# Designing a minibinder against a Frankiaceae FMN-binding protein

The target is a pyridoxamine 5'-phosphate oxidase-related FMN-binding protein from Frankiaceae.

Target sequence: MSRKMYSAQEIKEFIEEFRANGGRPAGLFEGATLLLLDSGPEPDGSPHVCPLNFYPDKGRYYVFAANDGADEDPRWLGQLRANPAATIEVDGKVLQVTAVELHGGERSSIYARQAARNPQFEHFQNLTSRVIPVVALVPTKGA

Starting binder sequence: LIHDLSPFARLVFFLLIDVLYNRGVIKAEGGKKHVVDQKKAEEMIERALKKLSEEDRELFYKNMEERLVGYKRVR

Modelled complex:
Amino acid sequence: MSRKMYSAQEIKEFIEEFRANGGRPAGLFEGATLLLLDSGPEPDGSPHVCPLNFYPDKGRYYVFAANDGADEDPRWLGQLRANPAATIEVDGKVLQVTAVELHGGERSSIYARQAARNPQFEHFQNLTSRVIPVVALVPTKGA
Amino acid sequence: LIHDLSPFARLVFFLLIDVLYNRGVIKAEGGKKHVVDQKKAEEMIERALKKLSEEDRELFYKNMEERLVGYKRVR
């Protein structure tokens, strides 16, 4: 079996553990700034759920299409571009959100704030010439 | 390099960095993460390694050494 197949099961179990822990990272990862993004269904109708680091600011959840520094965008970005309505699980809550892709100086400012907290994001940028997109996940209720 | 890790091991790696920073075990200085509490870093990294397949553990450890200034393996 490939390493990708084993990782899919381990990631599924991570998501189950997150949900069983009241919608928060469990154990060693308690306190991580992590959300689950449901960016829309796979072609077979099953949900596409990704654990993502986020930067919180003023009631918004910013996520980063770093794809671990790869030259290609992650699949969830294409899904959000096609349909910006999504669901996130964060801080013990399930929220309906609208995805708003940032551009220019606003994009660069938020990315820099994340890189200041986690220099791995500077490393991602050094691995690729792609300008890594930043997406604001804006709650649709009380926004 | 980081892309040599399985997707799960990469998730663990990025989450661990986030947590180490948030708990004051490492700090940002000069664009790099510096270990402030070596003993706590060792403990948390060992806990993370236990979640990984044997194939990923050595690679994970090498990536940690490359990213964390002042971190040395227990052995």

All structures and binding effects described here are computed, and would need confirming by experiment.

## Around the target's loop at residues 27 to 33

Design 1 changes the binder's arginine 47 to lysine. Arg47, in the second helix, rests against target Leu28. The predicted verdict is neutral, so the starting binder remains the running best. Lysine keeps the contact, suggesting that either long side chain can cover this leucine.

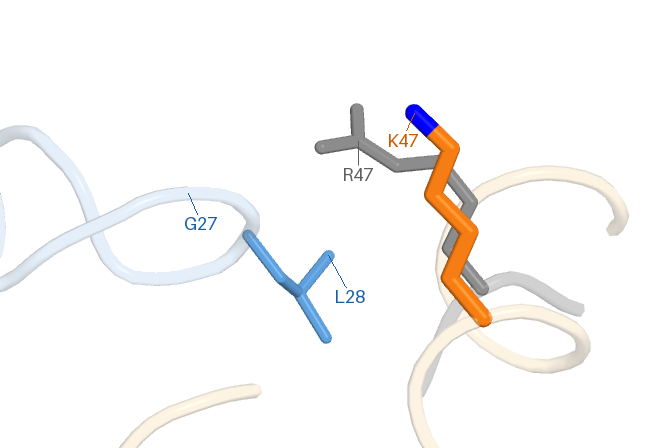
Arginine 47 to lysine, with the old side chain gray, the new one orange, and target Gly27 and Leu28 blue. Only one of the repeated predictions is pictured each time, with dashes for its possible hydrogen bonds; a bond that most other predictions lack is treated as absent in the text.

Design 2 changes aspartate 18 to glutamate in the binder's first helix. Asp18 hydrogen bonds to both the backbone and side chain of target Thr33. The binder bearing Glu18 is predicted to outperform the running best by a wide margin, and takes its place. Glutamate keeps those bonds, adds one to target Asn53 and lies against Ala32 and Asn118, although binder Ser6 loses its bond to target Ser7. The extra methylene group probably lets the carboxylate reach partners too distant for aspartate.

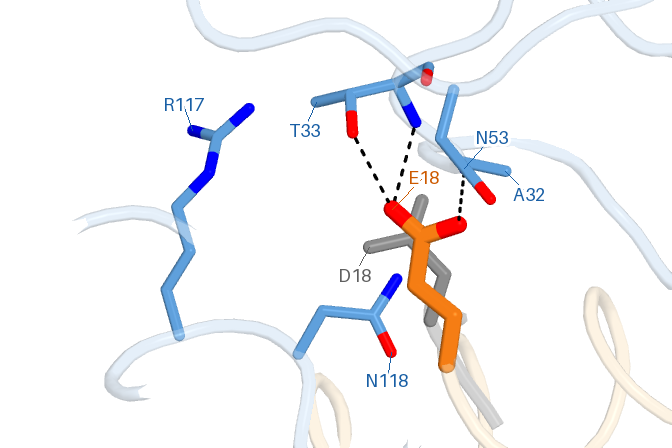
Aspartate 18 to glutamate, among target Ala32, Thr33, Asn53, Arg117 and Asn118.

Design 3 changes lysine 51 to methionine in the second helix, where Lys51 leans on target Phe29. Relative to the running best, computed affinity stays at baseline, and the replacement is dropped. Methionine meets the same ring, apparently doing what lysine's hydrocarbon stem already does. Elsewhere, binder Ser6 regains its bond while Arg67 loses one to target His123.

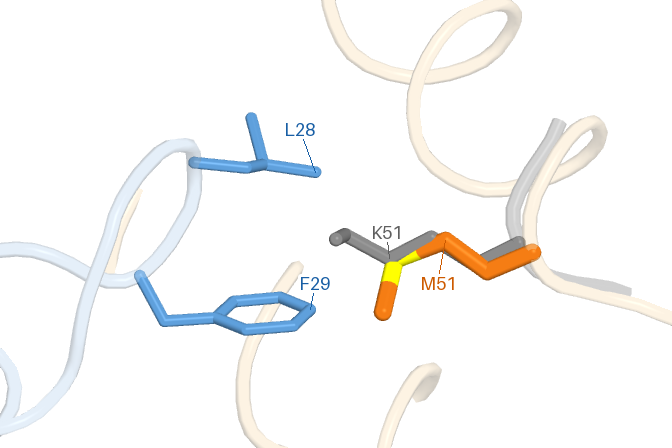
Lysine 51 to methionine, beside target Leu28 and Phe29.

Design 4 combines glutamate 18 to aspartate, valine 25 to isoleucine and arginine 47 to glutamate. Glu18 bonds to target Thr33 and Asn53, the loop residue Val25 has no lasting contact, and Arg47 covers target Leu28. The combination destabilizes the modelled complex and is discarded. Ile25 stays free and Glu47 still touches Leu28, but Asp18 loses target Asn53 and Asn118. Because design 2 isolates this difference, the shorter acid is the likeliest cause.

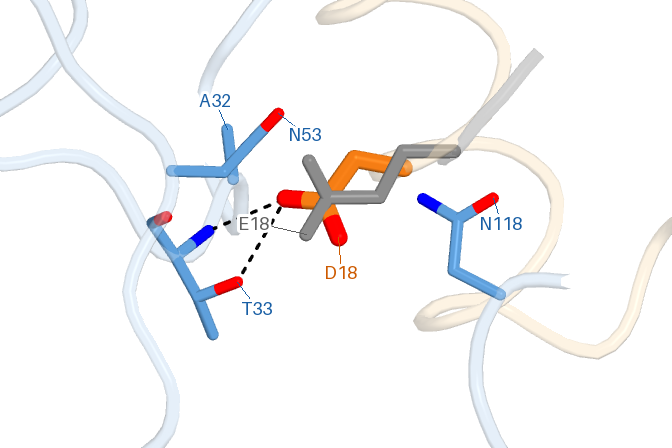
Glutamate 18 to aspartate, with target Ala32, Thr33, Asn53 and Asn118.

## Target Pro119 and the edges of the interface

Design 5 changes lysine 33 to leucine in the binder's second strand, where Lys33 lies against target Pro119. The computed verdict is a gain, and Leu33 joins Glu18 in the running best. Leucine touches the same proline, while binder Arg67 loses its hydrogen bond to target His123. A nonpolar side chain plausibly suits the proline ring better than a flexible, charged one.

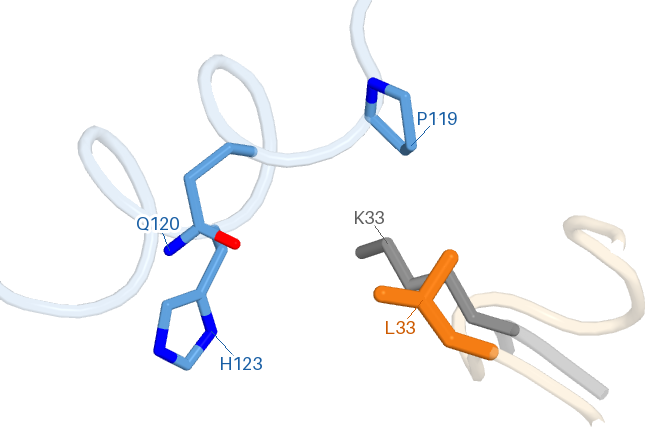
Lysine 33 to leucine, near target Pro119, Gln120 and His123.

Design 6 changes leucine 52 to isoleucine, at a binder loop position with no persistent target contact. This binder is predicted to perform like the running best, so leucine stays. Ile52 only grazes target Glu10, probably too lightly to matter, and binder Glu55 slips off target Arg3.

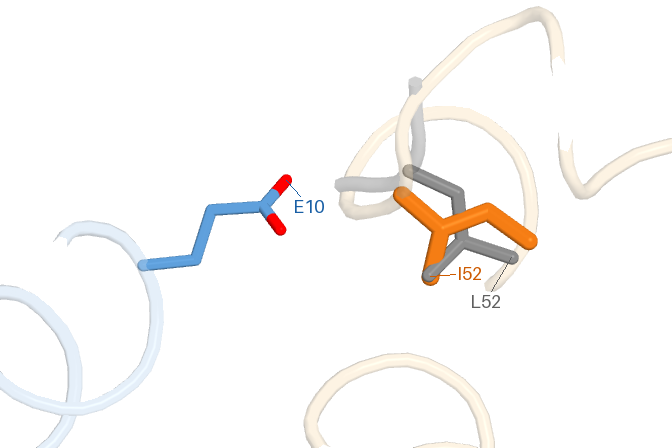
Leucine 52 to isoleucine, near target Glu10.

Design 7 combines asparagine 22 to aspartate, lysine 51 to arginine and aspartate 56 to tyrosine, one in each binder helix. Asn22 brushes target Gly31 and Arg117, Lys51 touches target Phe29, and Asp56 forms a salt bridge with target Arg3. Predicted affinity holds at baseline, and none is kept. Asp22 remains marginal, Arg51 leaves Phe29 for a salt bridge with target Glu17, and Tyr56 hardly reaches Arg3. Binder Asp4 and Glu55 also lose contacts with Arg3, as does Leu16 with target Leu28. The new ion pair may offset these losses.

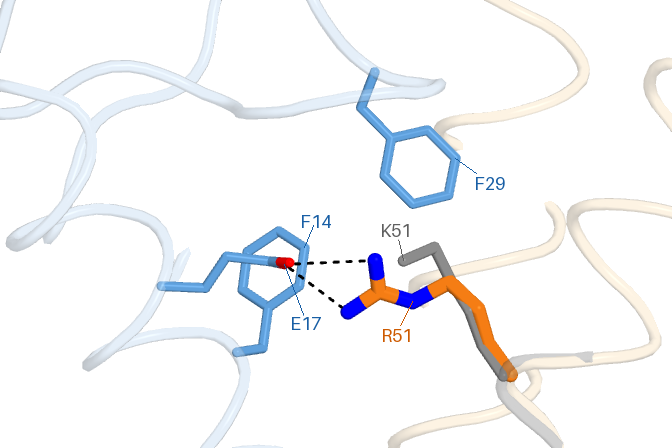
Lysine 51 to arginine, with target Phe14, Glu17 and Phe29.

## The target's N-terminal region and neighbouring hydrophobic patch

Design 8 changes phenylalanine 8 to tryptophan in the first helix. Phe8 nestles against target Ser7, Glu10, Ile11 and Phe14, and its backbone hydrogen bonds to Ser7. The replacement leaves the modelled complex about as stable and is not adopted. Tryptophan keeps all these contacts, suggesting that either ring fits. Binder Lys51 picks up target Leu28, while Leu11 loses target Pro51.

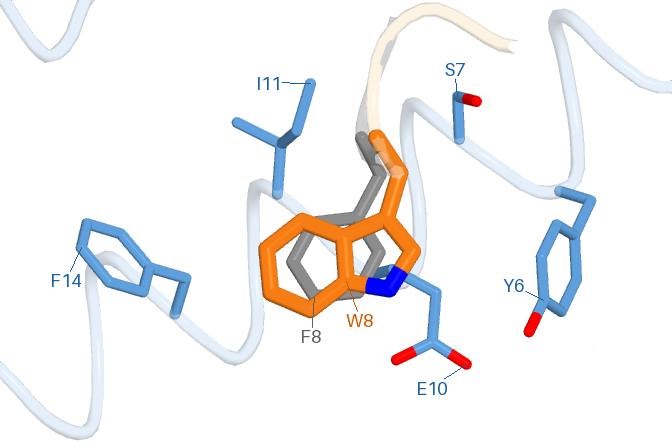
Phenylalanine 8 to tryptophan, with target Ser7, Glu10, Ile11 and Phe14.

Design 9 returns to lysine 51 to methionine, now with Leu33 present and Lys51 still on target Phe29. The predicted verdict is neutral, and lysine stays. Methionine preserves that contact, which seems not to need a charge.

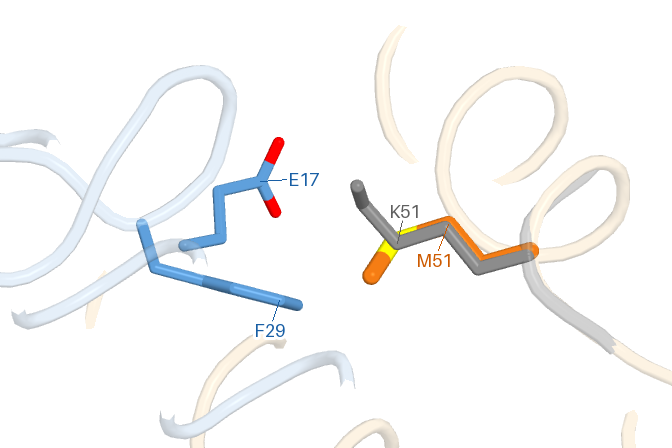
Lysine 51 to methionine, near target Glu17 and Phe29.

Design 10 changes leucine 5 to alanine in the binder's opening loop, where Leu5 has no regular target partner. This binder is expected to match the running best and is set aside. Ala5 skims target Arg3. Binder Phe14 trades target Asp68 for Asn53, Phe121 and a backbone hydrogen bond to Gln120, while binder Glu18 loses target Asn118. These shifts may balance out.

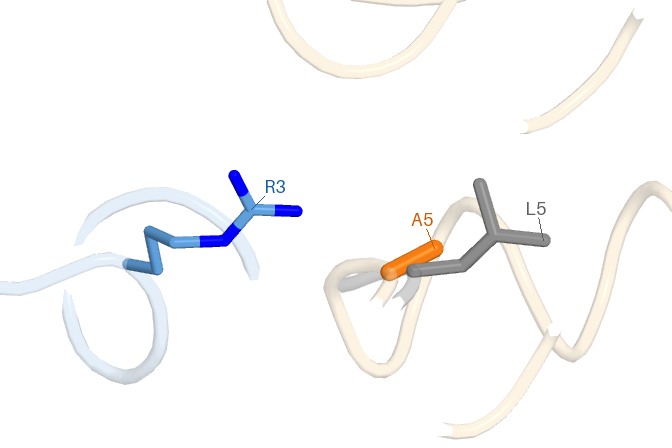
Leucine 5 to alanine, near target Arg3.

Design 11 changes glutamate 55 to asparagine in the third helix, where Glu55 rests on target Arg3. Computed affinity remains at baseline, and the running best stands. Asn55 gives up the contact, which therefore appears to contribute little.

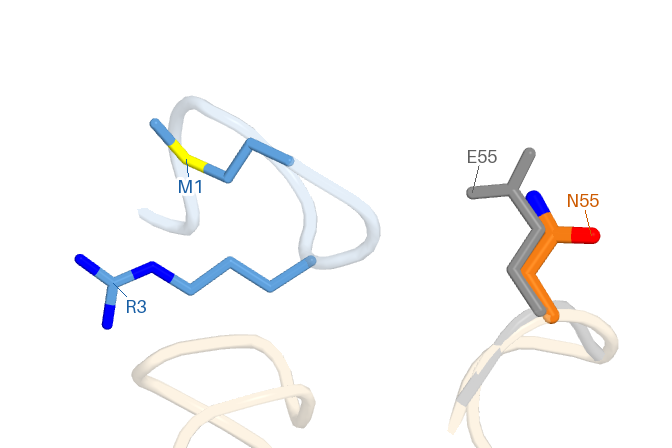
Glutamate 55 to asparagine, with target Met1 and Arg3.

Design 12 combines proline 7 to aspartate, leucine 15 to valine and arginine 47 to methionine. In the first helix, Pro7 touches target Ser7, and Leu15 sits among target Phe14, Phe29 and Leu34; Arg47 covers target Leu28. Predicted stability of the complex is essentially unchanged, and none is retained. Asp7 bonds to Ser7 through its backbone and Met47 keeps Leu28, but Val15 loses target Phe14, and binder Arg23 loses its bond to Leu28's backbone. The smaller valine may be tolerated, or the other replacements may compensate.

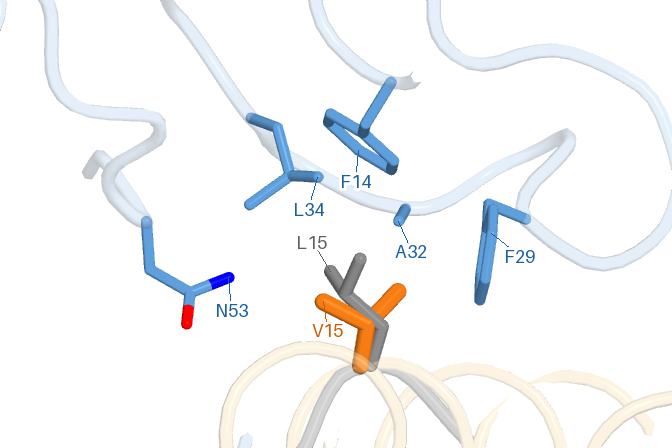
Leucine 15 to valine, with target Phe14, Phe29 and Leu34.

Design 13 combines serine 6 to aspartate, phenylalanine 8 to proline and glutamate 55 to arginine. Ser6 lightly touches target Arg3 and Ser7, Phe8 spans the target helix from Ser7 to Phe14, and Glu55 meets Arg3. The computed verdict is a loss, and all are dropped. Asp6 and Arg55 have no lasting contacts, and Pro8 keeps only target Glu10. Binder Asp4, Pro7 and Arg10 also shed contacts, though Lys51 pairs with target Glu17. Proline, lacking both an aromatic ring and a backbone amide hydrogen, is a plausible cause, but is not tested alone.

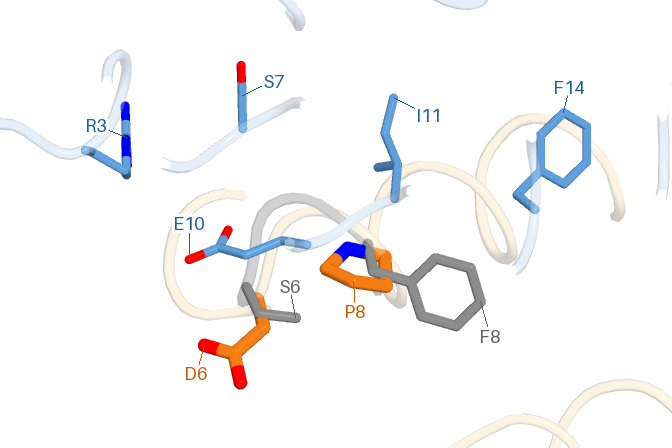
Phenylalanine 8 to proline and serine 6 to aspartate, with target Arg3, Ser7, Glu10, Ile11 and Phe14.

Design 14 changes proline 7 to glutamate, where Pro7 abuts target Ser7. The binder bearing Glu7 is predicted to perform like the running best, so proline stays. Glutamate contacts target Ile11 instead, apparently an even exchange.

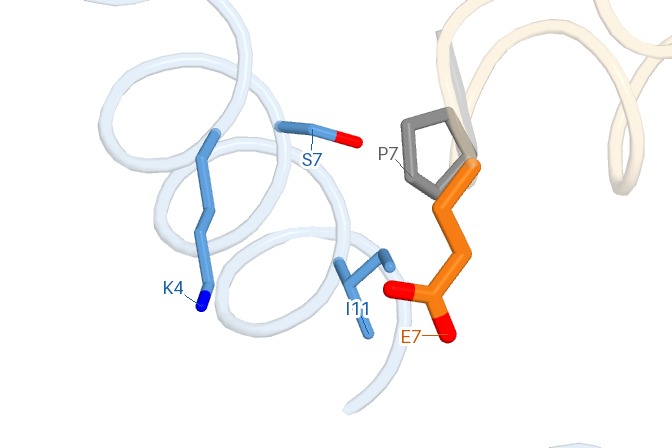
Proline 7 to glutamate, near target Lys4, Ser7 and Ile11.

Design 15 combines leucine 1 to serine, lysine 50 to glutamate and lysine 51 to methionine. Neither the terminal Leu1 nor Lys50 in the second helix holds a target contact, while Lys51 leans on target Phe29. Together the replacements raise predicted affinity, and all enter the running best. Ser1 and Glu50 stay free and Met51 keeps Phe29, so the contacts do not explain the gain. Since Met51 alone is neutral, the other replacements probably contribute, independently or together with it.

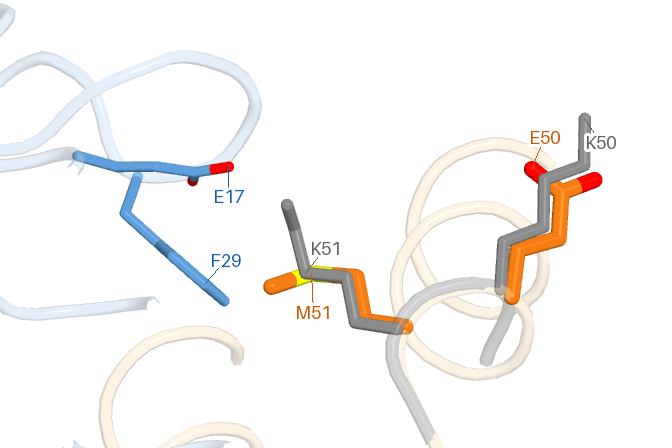
Lysine 51 to methionine and lysine 50 to glutamate, with target Glu17 and Phe29.

Design 16 combines aspartate 4 to lysine, phenylalanine 8 to isoleucine and alanine 48 to glutamine. Asp4's backbone bonds to target Arg3, Phe8 covers the target helix and bonds to its Ser7, and Ala48 in the second helix just reaches target Leu28. The combination greatly destabilizes the modelled complex and is rejected. Ile8 touches target Tyr6, Glu10, Ile11 and Phe14, but both backbone bonds disappear. Gln48 presses on target Leu28 and Phe29, which lose binder Arg47 and Met51 respectively, and binder Arg23 loses its bond to target Glu30. Missing hydrogen bonds and crowding by glutamine could both contribute, but their effects cannot be separated.

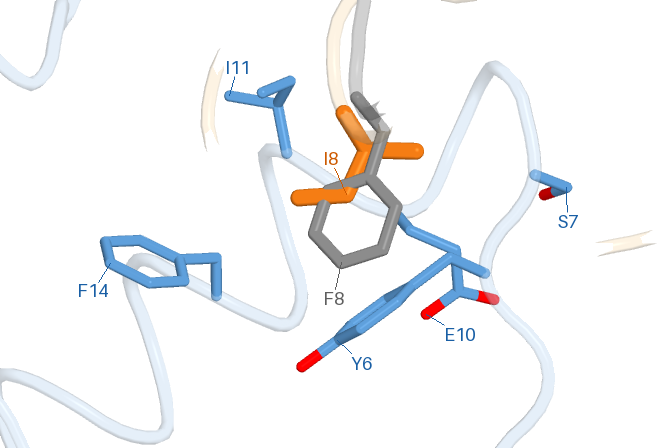
Phenylalanine 8 to isoleucine, with target Tyr6, Ser7, Glu10, Ile11 and Phe14.

## The whole interface

Design 15 is the best overall, with a confidently modelled interface and far better predicted binding than the starting binder. It carries Ser1, Glu18, Leu33, Glu50 and Met51.

Final binder sequence: SIHDLSPFARLVFFLLIEVLYNRGVIKAEGGKLHVVDQKKAEEMIERALEMLSEEDRELFYKNMEERLVGYKRVR

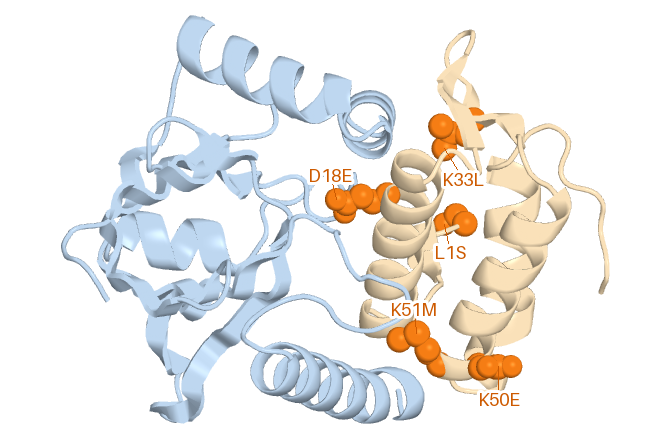
The final complex, with the target pale blue, the binder pale orange, and side chains that differ from the start as orange spheres.

The predictions most clearly favor glutamate at binder position 18, long enough to bond with both target Thr33 and Asn53, and nonpolar leucine at position 33 against target Pro119. They also favor Ser1, Glu50 and Met51 as a set, and appear to prefer an aromatic residue at position 8 with its backbone bonded to target Ser7.

Around these positions, the model places nonpolar binder Leu11, Val12, Leu15, Leu16, Val19 and Met44 over the patch formed by target Phe14, Leu28, Phe29 and Leu34. Binder Arg10 and Asp56 pair with target Asp68 and Arg3 respectively, and binder Arg23 bonds to the target loop's backbone, though none of these residues is varied alone. Binder positions 5, 7, 47, 51, 52 and 55 each tolerate a single replacement.

The predictions argue against shortening Glu18 and, less certainly because the evidence comes from combinations, against proline or isoleucine at binder position 8 or a bulkier residue at position 48.